Designing a nanobody against an ArsR family transcriptional regulator

This site on an ArsR family transcriptional regulator from Alphaproteobacteria asks a binder to handle several kinds of chemistry at once. Its helices expose phenylalanine and leucine near acidic residues, while its loops present backbone groups, prolines and positive charges. Every structure and every effect on binding described here comes from computational prediction, and none has been measured.

Target sequence: MSFEDFLAADARLTILKELARQSDGRLNETLLTTVLDTFGYKRSREWVRTQLRKLEELGAVTLMQAGTVLIASITRAGMDHVERRSLLEGVAKPSPEA

Starting nanobody: EVQLVESGGGVVQPGRSLRLSCAASGFTLSDYNMHWVRQAPGKGLEWIGNIFPDGETNYNPSLKSLVTISRDDSTNTLYLQMNSLRAEDTAIYYCARPLIPGEAPSGRFYWGKGTLVTVSS

Predicted starting complex, target first:
């Protein structure tokens, strides 16, 4: 596992945790790009889209197109990962103390 | 001032074991999700594993059976135990601390200076 692959998996966890904090479990990709930037992931919007598509492939989110912007919604599988009930391959493991 | 100082590197024969140390100062090690990372000559950075504040560990699947991360809170020191070393394990080994304590995600790290391990017959 390259360090870049590790960082991508860590960013996917960050995305799921931020979605889980929302009352409706949703954030658009522009807001998610800003969230990742505040945690030090200074990455392009396109890189963030790549992470979102990977999370959809894993069943952790659903994606909806709203104009030119993707909206991500966390699924039960995504919530189960964040809460350590069932872990997904390709997403960083959350801390036991979360 | 946050400092991370790796030590324990050197030249070792194939098949031997080696324990690396990372002495931390300026912060409490057990407050952070600490990482080990290595870089082989001419290659990119490779993630080895991490230890969570509660002591739970997580490893790169390709290295899982060969490495162990541990921590001594009384000396504020992080360890990497490596077994059955091969020439491909030749690398500079770094310890890394996230910017934020606990589980908080981070895309940026404080890095140590690194310690060189050369596996040579």
């Amino acid at each position: 596992m390259s360090f870049e692959d590790f960082l991508a998996a860590d960013a996917r966890l960050t995305i799921l945790k931020e979605l889980a904090r929302q009352s409706d479990g949703r954030l658009n990709e522009t807001l998610l790009t800003t969230v990742l930037d505040t945690f030090g992931y200074k990455r392009s919007r396109e890189w963030v889209r790549t992470q979102l598509r990977k999370l959809e492939e894993l069943g952790a989110v659903t994606l909806m197109q709203a104009g030119t912007v993707l909206i991500a919604s966390i699924t039960r599988a995504g919530m189960d990962h964040v809460e350590r009930r069932s872990l997904l391959e390709g997403v960083a493991k959350p801390s036991p103390e979360a | 001032e946050v400092q991370l100082v790796e030590s324990g590197g050197g030249v070792v024969q194939p098949g031997r074991s080696l324990r690396l140390s990372c002495a931390a100062s300026g912060f409490t090690l057990s407050d952070y999700n600490m990482h080990w990372v290595r870089q082989a000559p001419g290659k990119g950075l490779e993630w080895i594993g991490n230890i969570f504040p509660d002591g739970e560990t997580n490893y790169n699947p390709s290295l899982k059976s060969l490495v162990t991360i541990s921590r001594d809170d009384s000396t504020n020191t992080l360890y990497l135990q490596m077994n059955s070393l091969r020439a491909e394990d030749t690398a500079i080994y770094y310890c890394a601390r996230p910017l934020i304590p606990g589980e908080a995600p981070s895309g940026r790290f404080y890095w140590g200076k690194g310690t060189l391990v050369t596996v040579s017959s």

Residues are numbered sequentially along each chain, without an antibody numbering scheme. Each variant is made from, and compared with, the best design so far, called the template.

1. Binder Gly107, in CDR3, makes a hydrogen bond between its backbone and that of target Phe39. What does Gly107→Leu do? Predicted affinity decreases, and the template stays. The variant cannot be placed reliably on the target, so its contacts are unknown. Glycine may allow a backbone shape that leucine disturbs without offering anything in return.

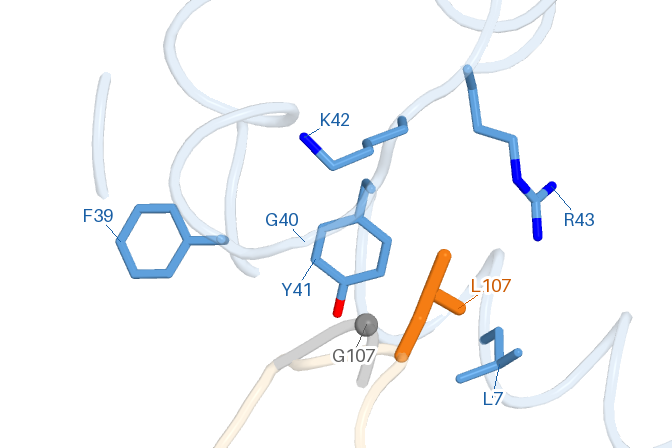
Gly107→Leu, with the old residue in gray, the new side chain in orange and target residues, including Phe39, Gly40 and Tyr41, in blue. The close-ups each come from a single predicted structure, whose polar contacts are dashed; a bond that most other predictions lack is treated as absent in the text.

2. Binder His35, in CDR1, rests against target Phe6. How does His35→Trp fare? Predicted affinity is far lower, so histidine stays. No dependable model of the complex emerges, but a plausible explanation is that the double ring is too large for the space beside Phe6.

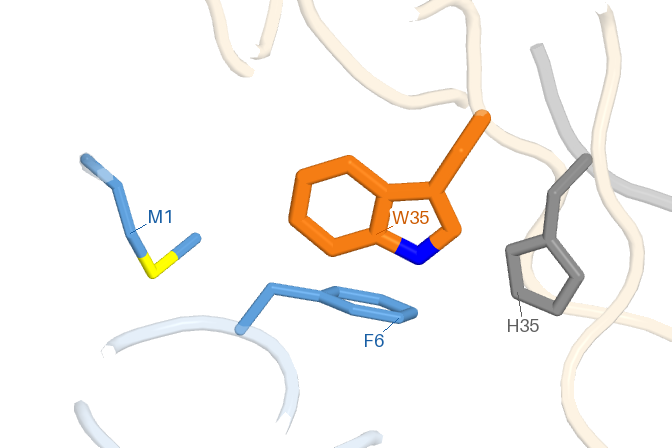
His35→Trp beside target Met1 and Phe6.

3. Binder Phe109, in CDR3, lies against target Phe3 and Leu7. What follows from Phe109→Asn? The variant scores below the template and is dropped. Its position on the target is uncertain, though a small polar amide is presumably a poor substitute for a ring that covers hydrophobic side chains.

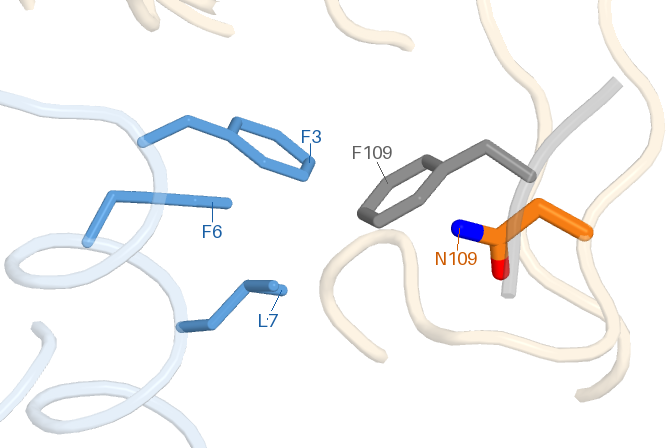
Phe109→Asn with target Phe3, Phe6 and Leu7.

4. Binder Glu103, in CDR3, forms a salt bridge with target Lys17 and touches Ser95 and Ala98. What is the effect of Glu103→Tyr? Predicted affinity is about the same, and the template is kept. Tyrosine touches only Ser95. Elsewhere, binder Phe52 and Asp54 lose contact with target Pro96, and binder Glu56 loses its salt bridge to target Arg84. The contacts do not explain why these losses cost so little.

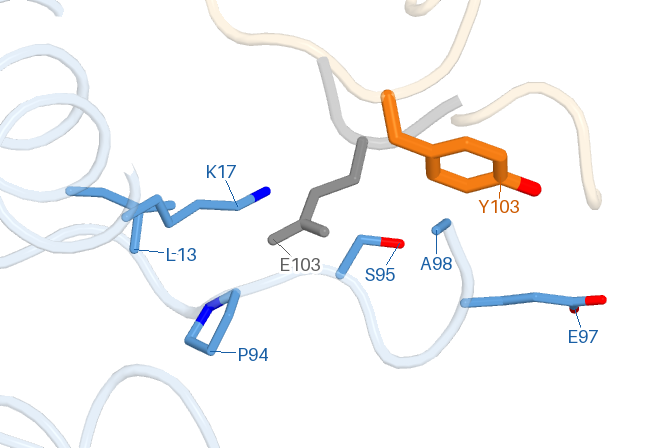
Glu103→Tyr among target residues including Lys17, Ser95 and Ala98.

5. Binder Pro53, in CDR2, has no consistent contact with the target. What happens with Pro53→Thr? Predicted affinity increases, and this variant becomes the template. Threonine makes no lasting contact either, so the cause appears to be indirect. Removing proline's backbone constraint may help neighboring binder residues settle against the target.

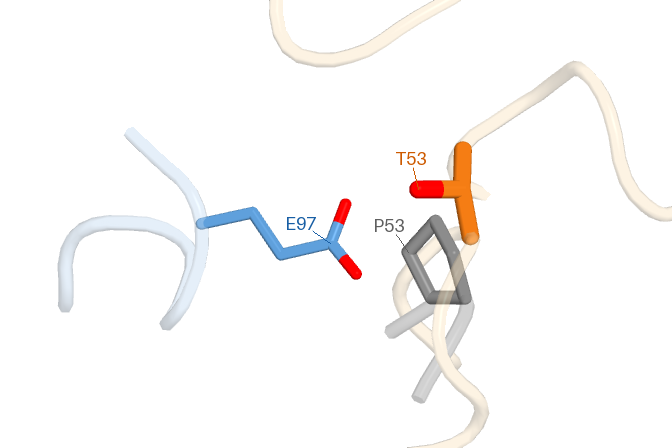
Pro53→Thr, shown with target Glu97.

6. Binder Glu56, in CDR2, forms salt bridges with target Arg84 and Lys93 and leans on Pro96. How does Glu56→Met compare? It brings a predicted loss and is set aside. Methionine still reaches Pro96 but cannot pair with either positive charge. Binder Phe52 also parts from target Pro94, and binder Asn58 from target Lys93, suggesting that the charge pairs help hold this region together.

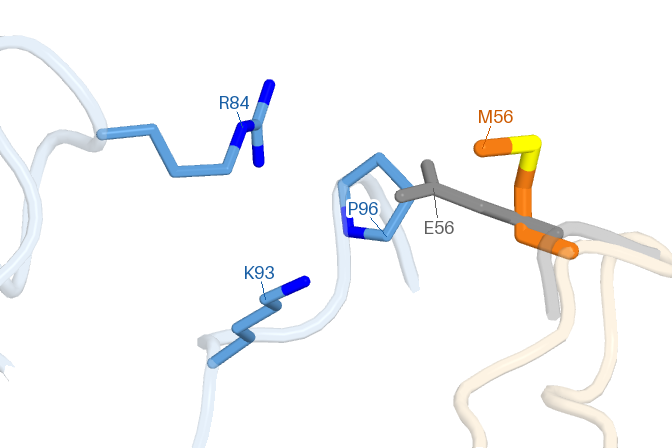
Glu56→Met with target Arg84, Lys93 and Pro96.

7. Binder Glu56 therefore still pairs with target Arg84 and Lys93. What about Glu56→Val? Predicted affinity is lower, and glutamate remains. The short, branched valine makes no persistent contact. Since methionine also falls short despite touching target Pro96, the negative charge is probably what counts.

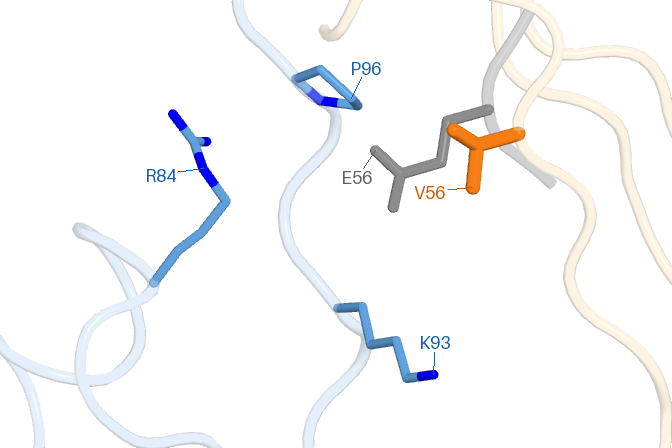
Glu56→Val with target Arg84, Lys93 and Pro96.

8. In the template, binder Phe52 of CDR2 lies along target Lys93, Pro94, Ser95 and Pro96. What does Phe52→Thr do? Predicted affinity decreases, so the mutation is not kept. Threonine has no regular contact with this stretch. Binder Asn58 also leaves target Lys93, and the backbone of binder Ser106 loses its hydrogen bond to target Tyr41. A broad ring seems necessary to reach and cover this proline-rich segment.

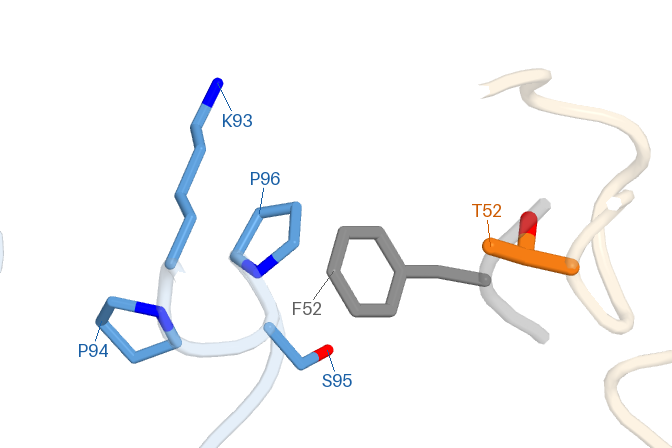
Phe52→Thr beside target Lys93 through Pro96.

9. With binder Phe52 still covering target Lys93 through Pro96, what comes of Phe52→Trp? The variant scores about level with the template, which is retained. Tryptophan touches the same residues, so in this setting its extra ring surface apparently adds nothing useful.

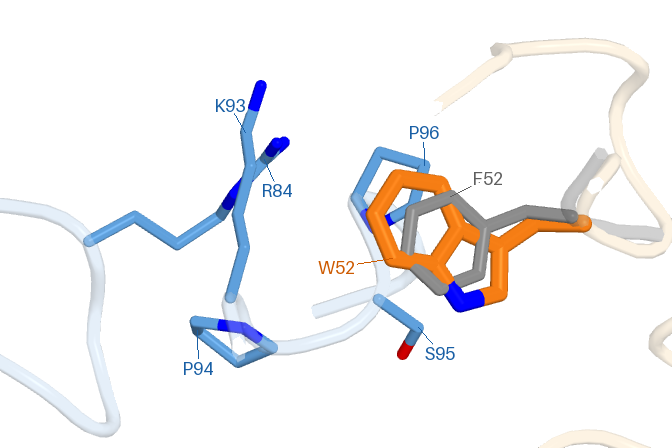
Phe52→Trp with target Arg84 and Lys93 through Pro96.

10. Binder Gly107 retains its backbone hydrogen bond to target Phe39. How does Gly107→Asp fare? Predicted affinity is essentially unchanged, and glycine stays. Aspartate touches target Tyr41 and forms a salt bridge with Arg43, but the bond to Phe39 disappears, as does the one from binder Ser106 to Tyr41. The new charge pair may roughly repay the lost hydrogen bonds, which leucine could not do.

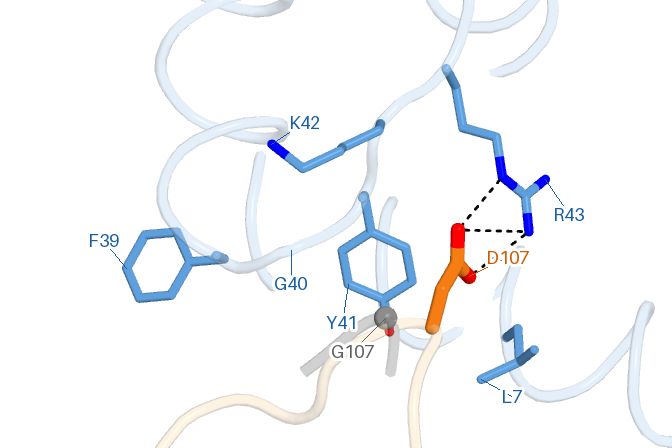
Gly107→Asp among target residues including Phe39, Tyr41 and Arg43.

11. Binder Pro105, in CDR3, sits against target Thr14 and Phe39. What results from Pro105→Arg? There is a predicted gain, and the mutation joins Thr53 in the template. Arginine keeps both contacts, lies against target Lys17 and forms a salt bridge with Glu18. Binder Asn58 also gains a hydrogen bond to target Lys93. These additions probably outweigh the repulsion between the arginine and Lys17.

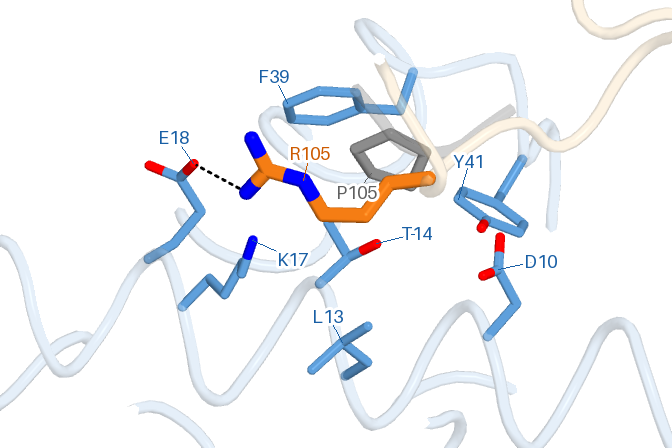
Pro105→Arg among target residues including Thr14, Lys17, Glu18 and Phe39.

12. Binder Asp54, in CDR2, touches target Pro96. What does Asp54→Trp bring? The variant scores far below the template and is discarded. Tryptophan contacts target Ser95 and Pro96, but binder Phe52 loses its hold on Lys93, Pro94 and Ser95. The bulky newcomer appears to compete with its neighbor for the same short stretch of target.

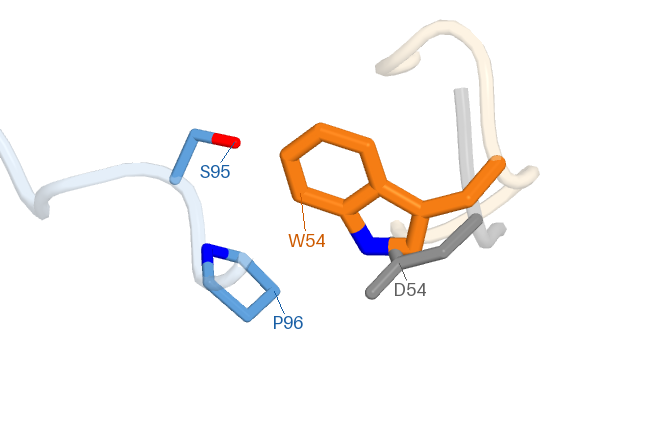
Asp54→Trp beside target Ser95 and Pro96.

13. Binder Phe52 still spans target Lys93 through Pro96. What does Phe52→Trp do now that the template carries Arg105? Predicted affinity decreases sharply, and phenylalanine stays. Tryptophan touches Lys93, Ser95 and Pro96 but misses Pro94, and binder Asn58 no longer rests against Lys93. The same mutation was neutral before, so Arg105 may have shifted the fit and left less room, although these modest contact changes do not fully explain so large a drop.

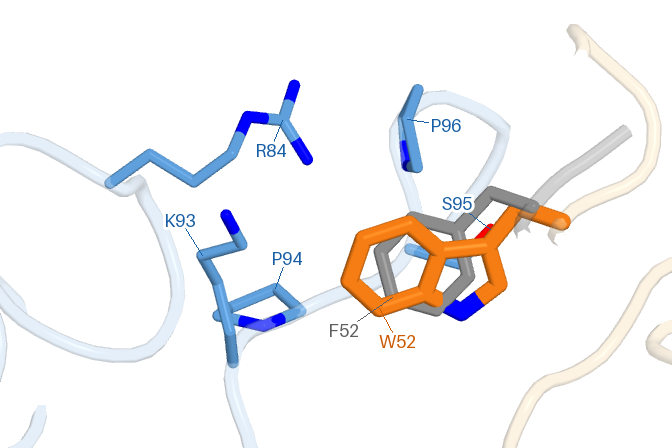
Phe52→Trp in the Arg105 template, with target Arg84 and Lys93 through Pro96.

14. The backbone of binder Gly107 remains hydrogen-bonded to target Phe39. How does Gly107→Tyr compare? Predicted affinity is lower, leaving the template as it is. Tyrosine lies against target Gly40 and Tyr41, but the backbone bond is gone, along with the hydrogen bond from binder Asn58 to target Lys93. Added bulk without aspartate's salt bridge seems insufficient compensation.

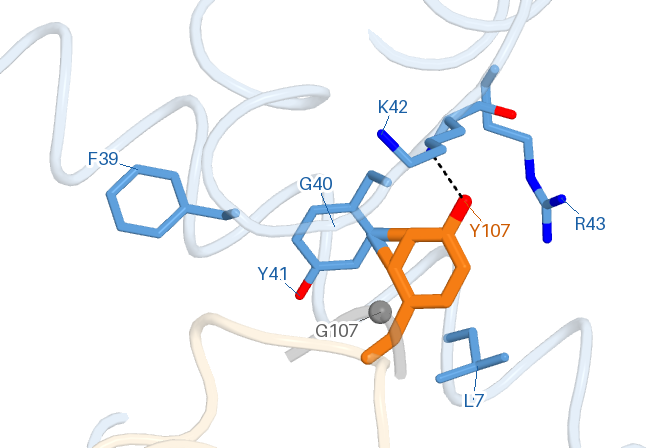
Gly107→Tyr among target residues including Phe39, Gly40 and Tyr41.

15. Binder Phe52 presents its ring to target Lys93 through Pro96. What is the effect of Phe52→Tyr? Predicted affinity holds about steady, and the mutation is not adopted. Tyrosine hydrogen-bonds to the backbone of Lys93 and keeps the ring contacts except Pro94. However, Lys93 loses its salt bridge with binder Glu56 and its contacts with binder Asn58, so the new bond probably just replaces existing interactions.

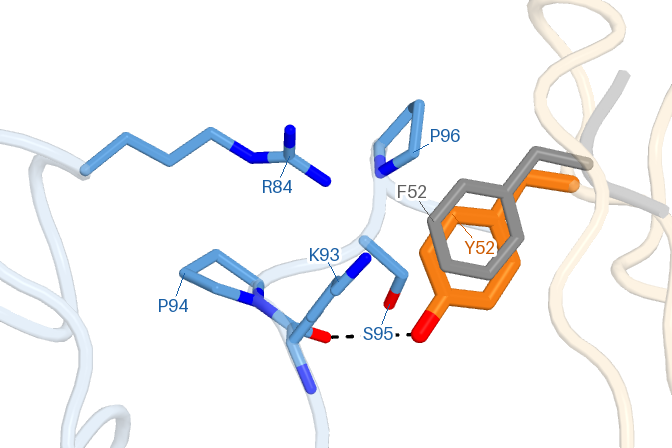
Phe52→Tyr with target Arg84 and Lys93 through Pro96.

16. Binder Ile100, in CDR3, touches target Phe39 in the starting design but has no stable contact in the template. What happens with Ile100→Arg? Predicted affinity is higher, and the variant becomes the template. Arginine only grazes target Thr38, which is too little to explain the result. It may favor a different CDR3 arrangement, or suit an exposed position better than isoleucine does.

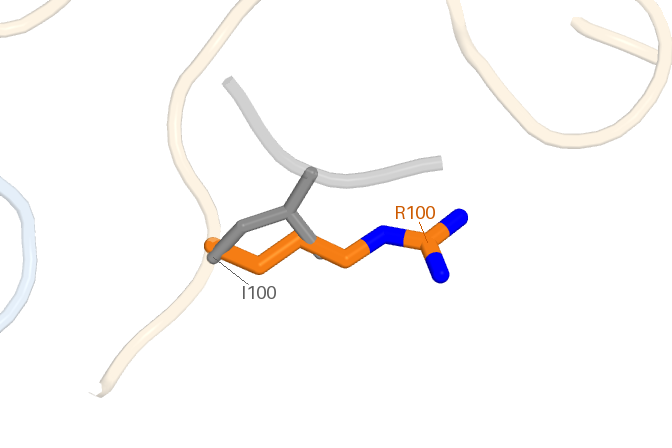
Ile100→Arg, with no target residue near enough to be drawn.

The best design carries Pro53→Thr, Pro105→Arg and Ile100→Arg, and its predicted affinity is far higher than that of the starting nanobody.

Final nanobody: EVQLVESGGGVVQPGRSLRLSCAASGFTLSDYNMHWVRQAPGKGLEWIGNIFTDGETNYNPSLKSLVTISRDDSTNTLYLQMNSLRAEDTAIYYCARPLRPGEARSGRFYWGKGTLVTVSS

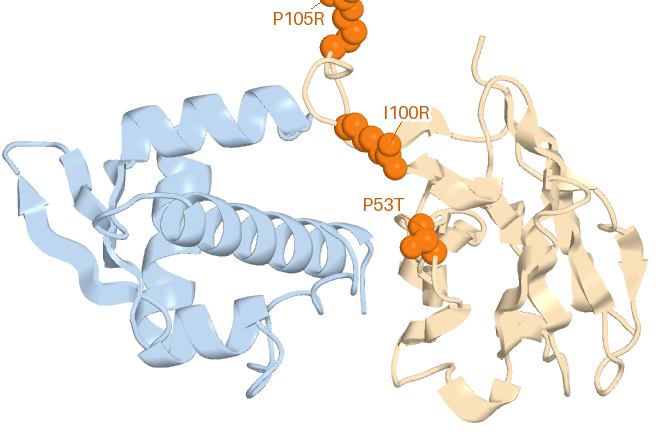
The final complex, with the target in pale blue, the binder in pale orange and the side chains that differ from the start as orange spheres.

The final interface is modelled with confidence. Around target Met1, Phe3 and Phe6, the predictions favor a largely hydrophobic binder surface made of His35, Val37, Leu45, Trp47, Phe109 and Trp111, with hydrogen bonds to the target backbone from binder Leu45 and Asn60. They disfavor tryptophan at binder position 35 and the small, polar asparagine at 109.

Along target Lys93 through Pro96, they favor an aromatic ring at binder position 52. Phenylalanine and tyrosine are comparable, threonine seems too small, and tryptophan ranges from neutral to very costly depending on the template. Binder Glu56 supplies negative charge for target Arg84 and Lys93, and binder Asn58 adds a hydrogen bond to Lys93. Hydrophobic replacements at 56 and tryptophan at 54 are disfavored, while threonine is preferred to proline at 53.

In CDR3, the predictions favor glycine at 107, tolerate aspartate and disfavor leucine and tyrosine. In the final model, binder Pro101 rests on target Phe39, while binder Arg108 forms a salt bridge with target Asp10 and hydrogen bonds with Phe39, Gly40 and Tyr41. Arginine is also favored at binder positions 100 and 105, although neither is among the final model's steady contacts, despite the earlier salt bridge from Arg105 to target Glu18. Like Thr53, they may help mainly by influencing how their neighbors meet the target.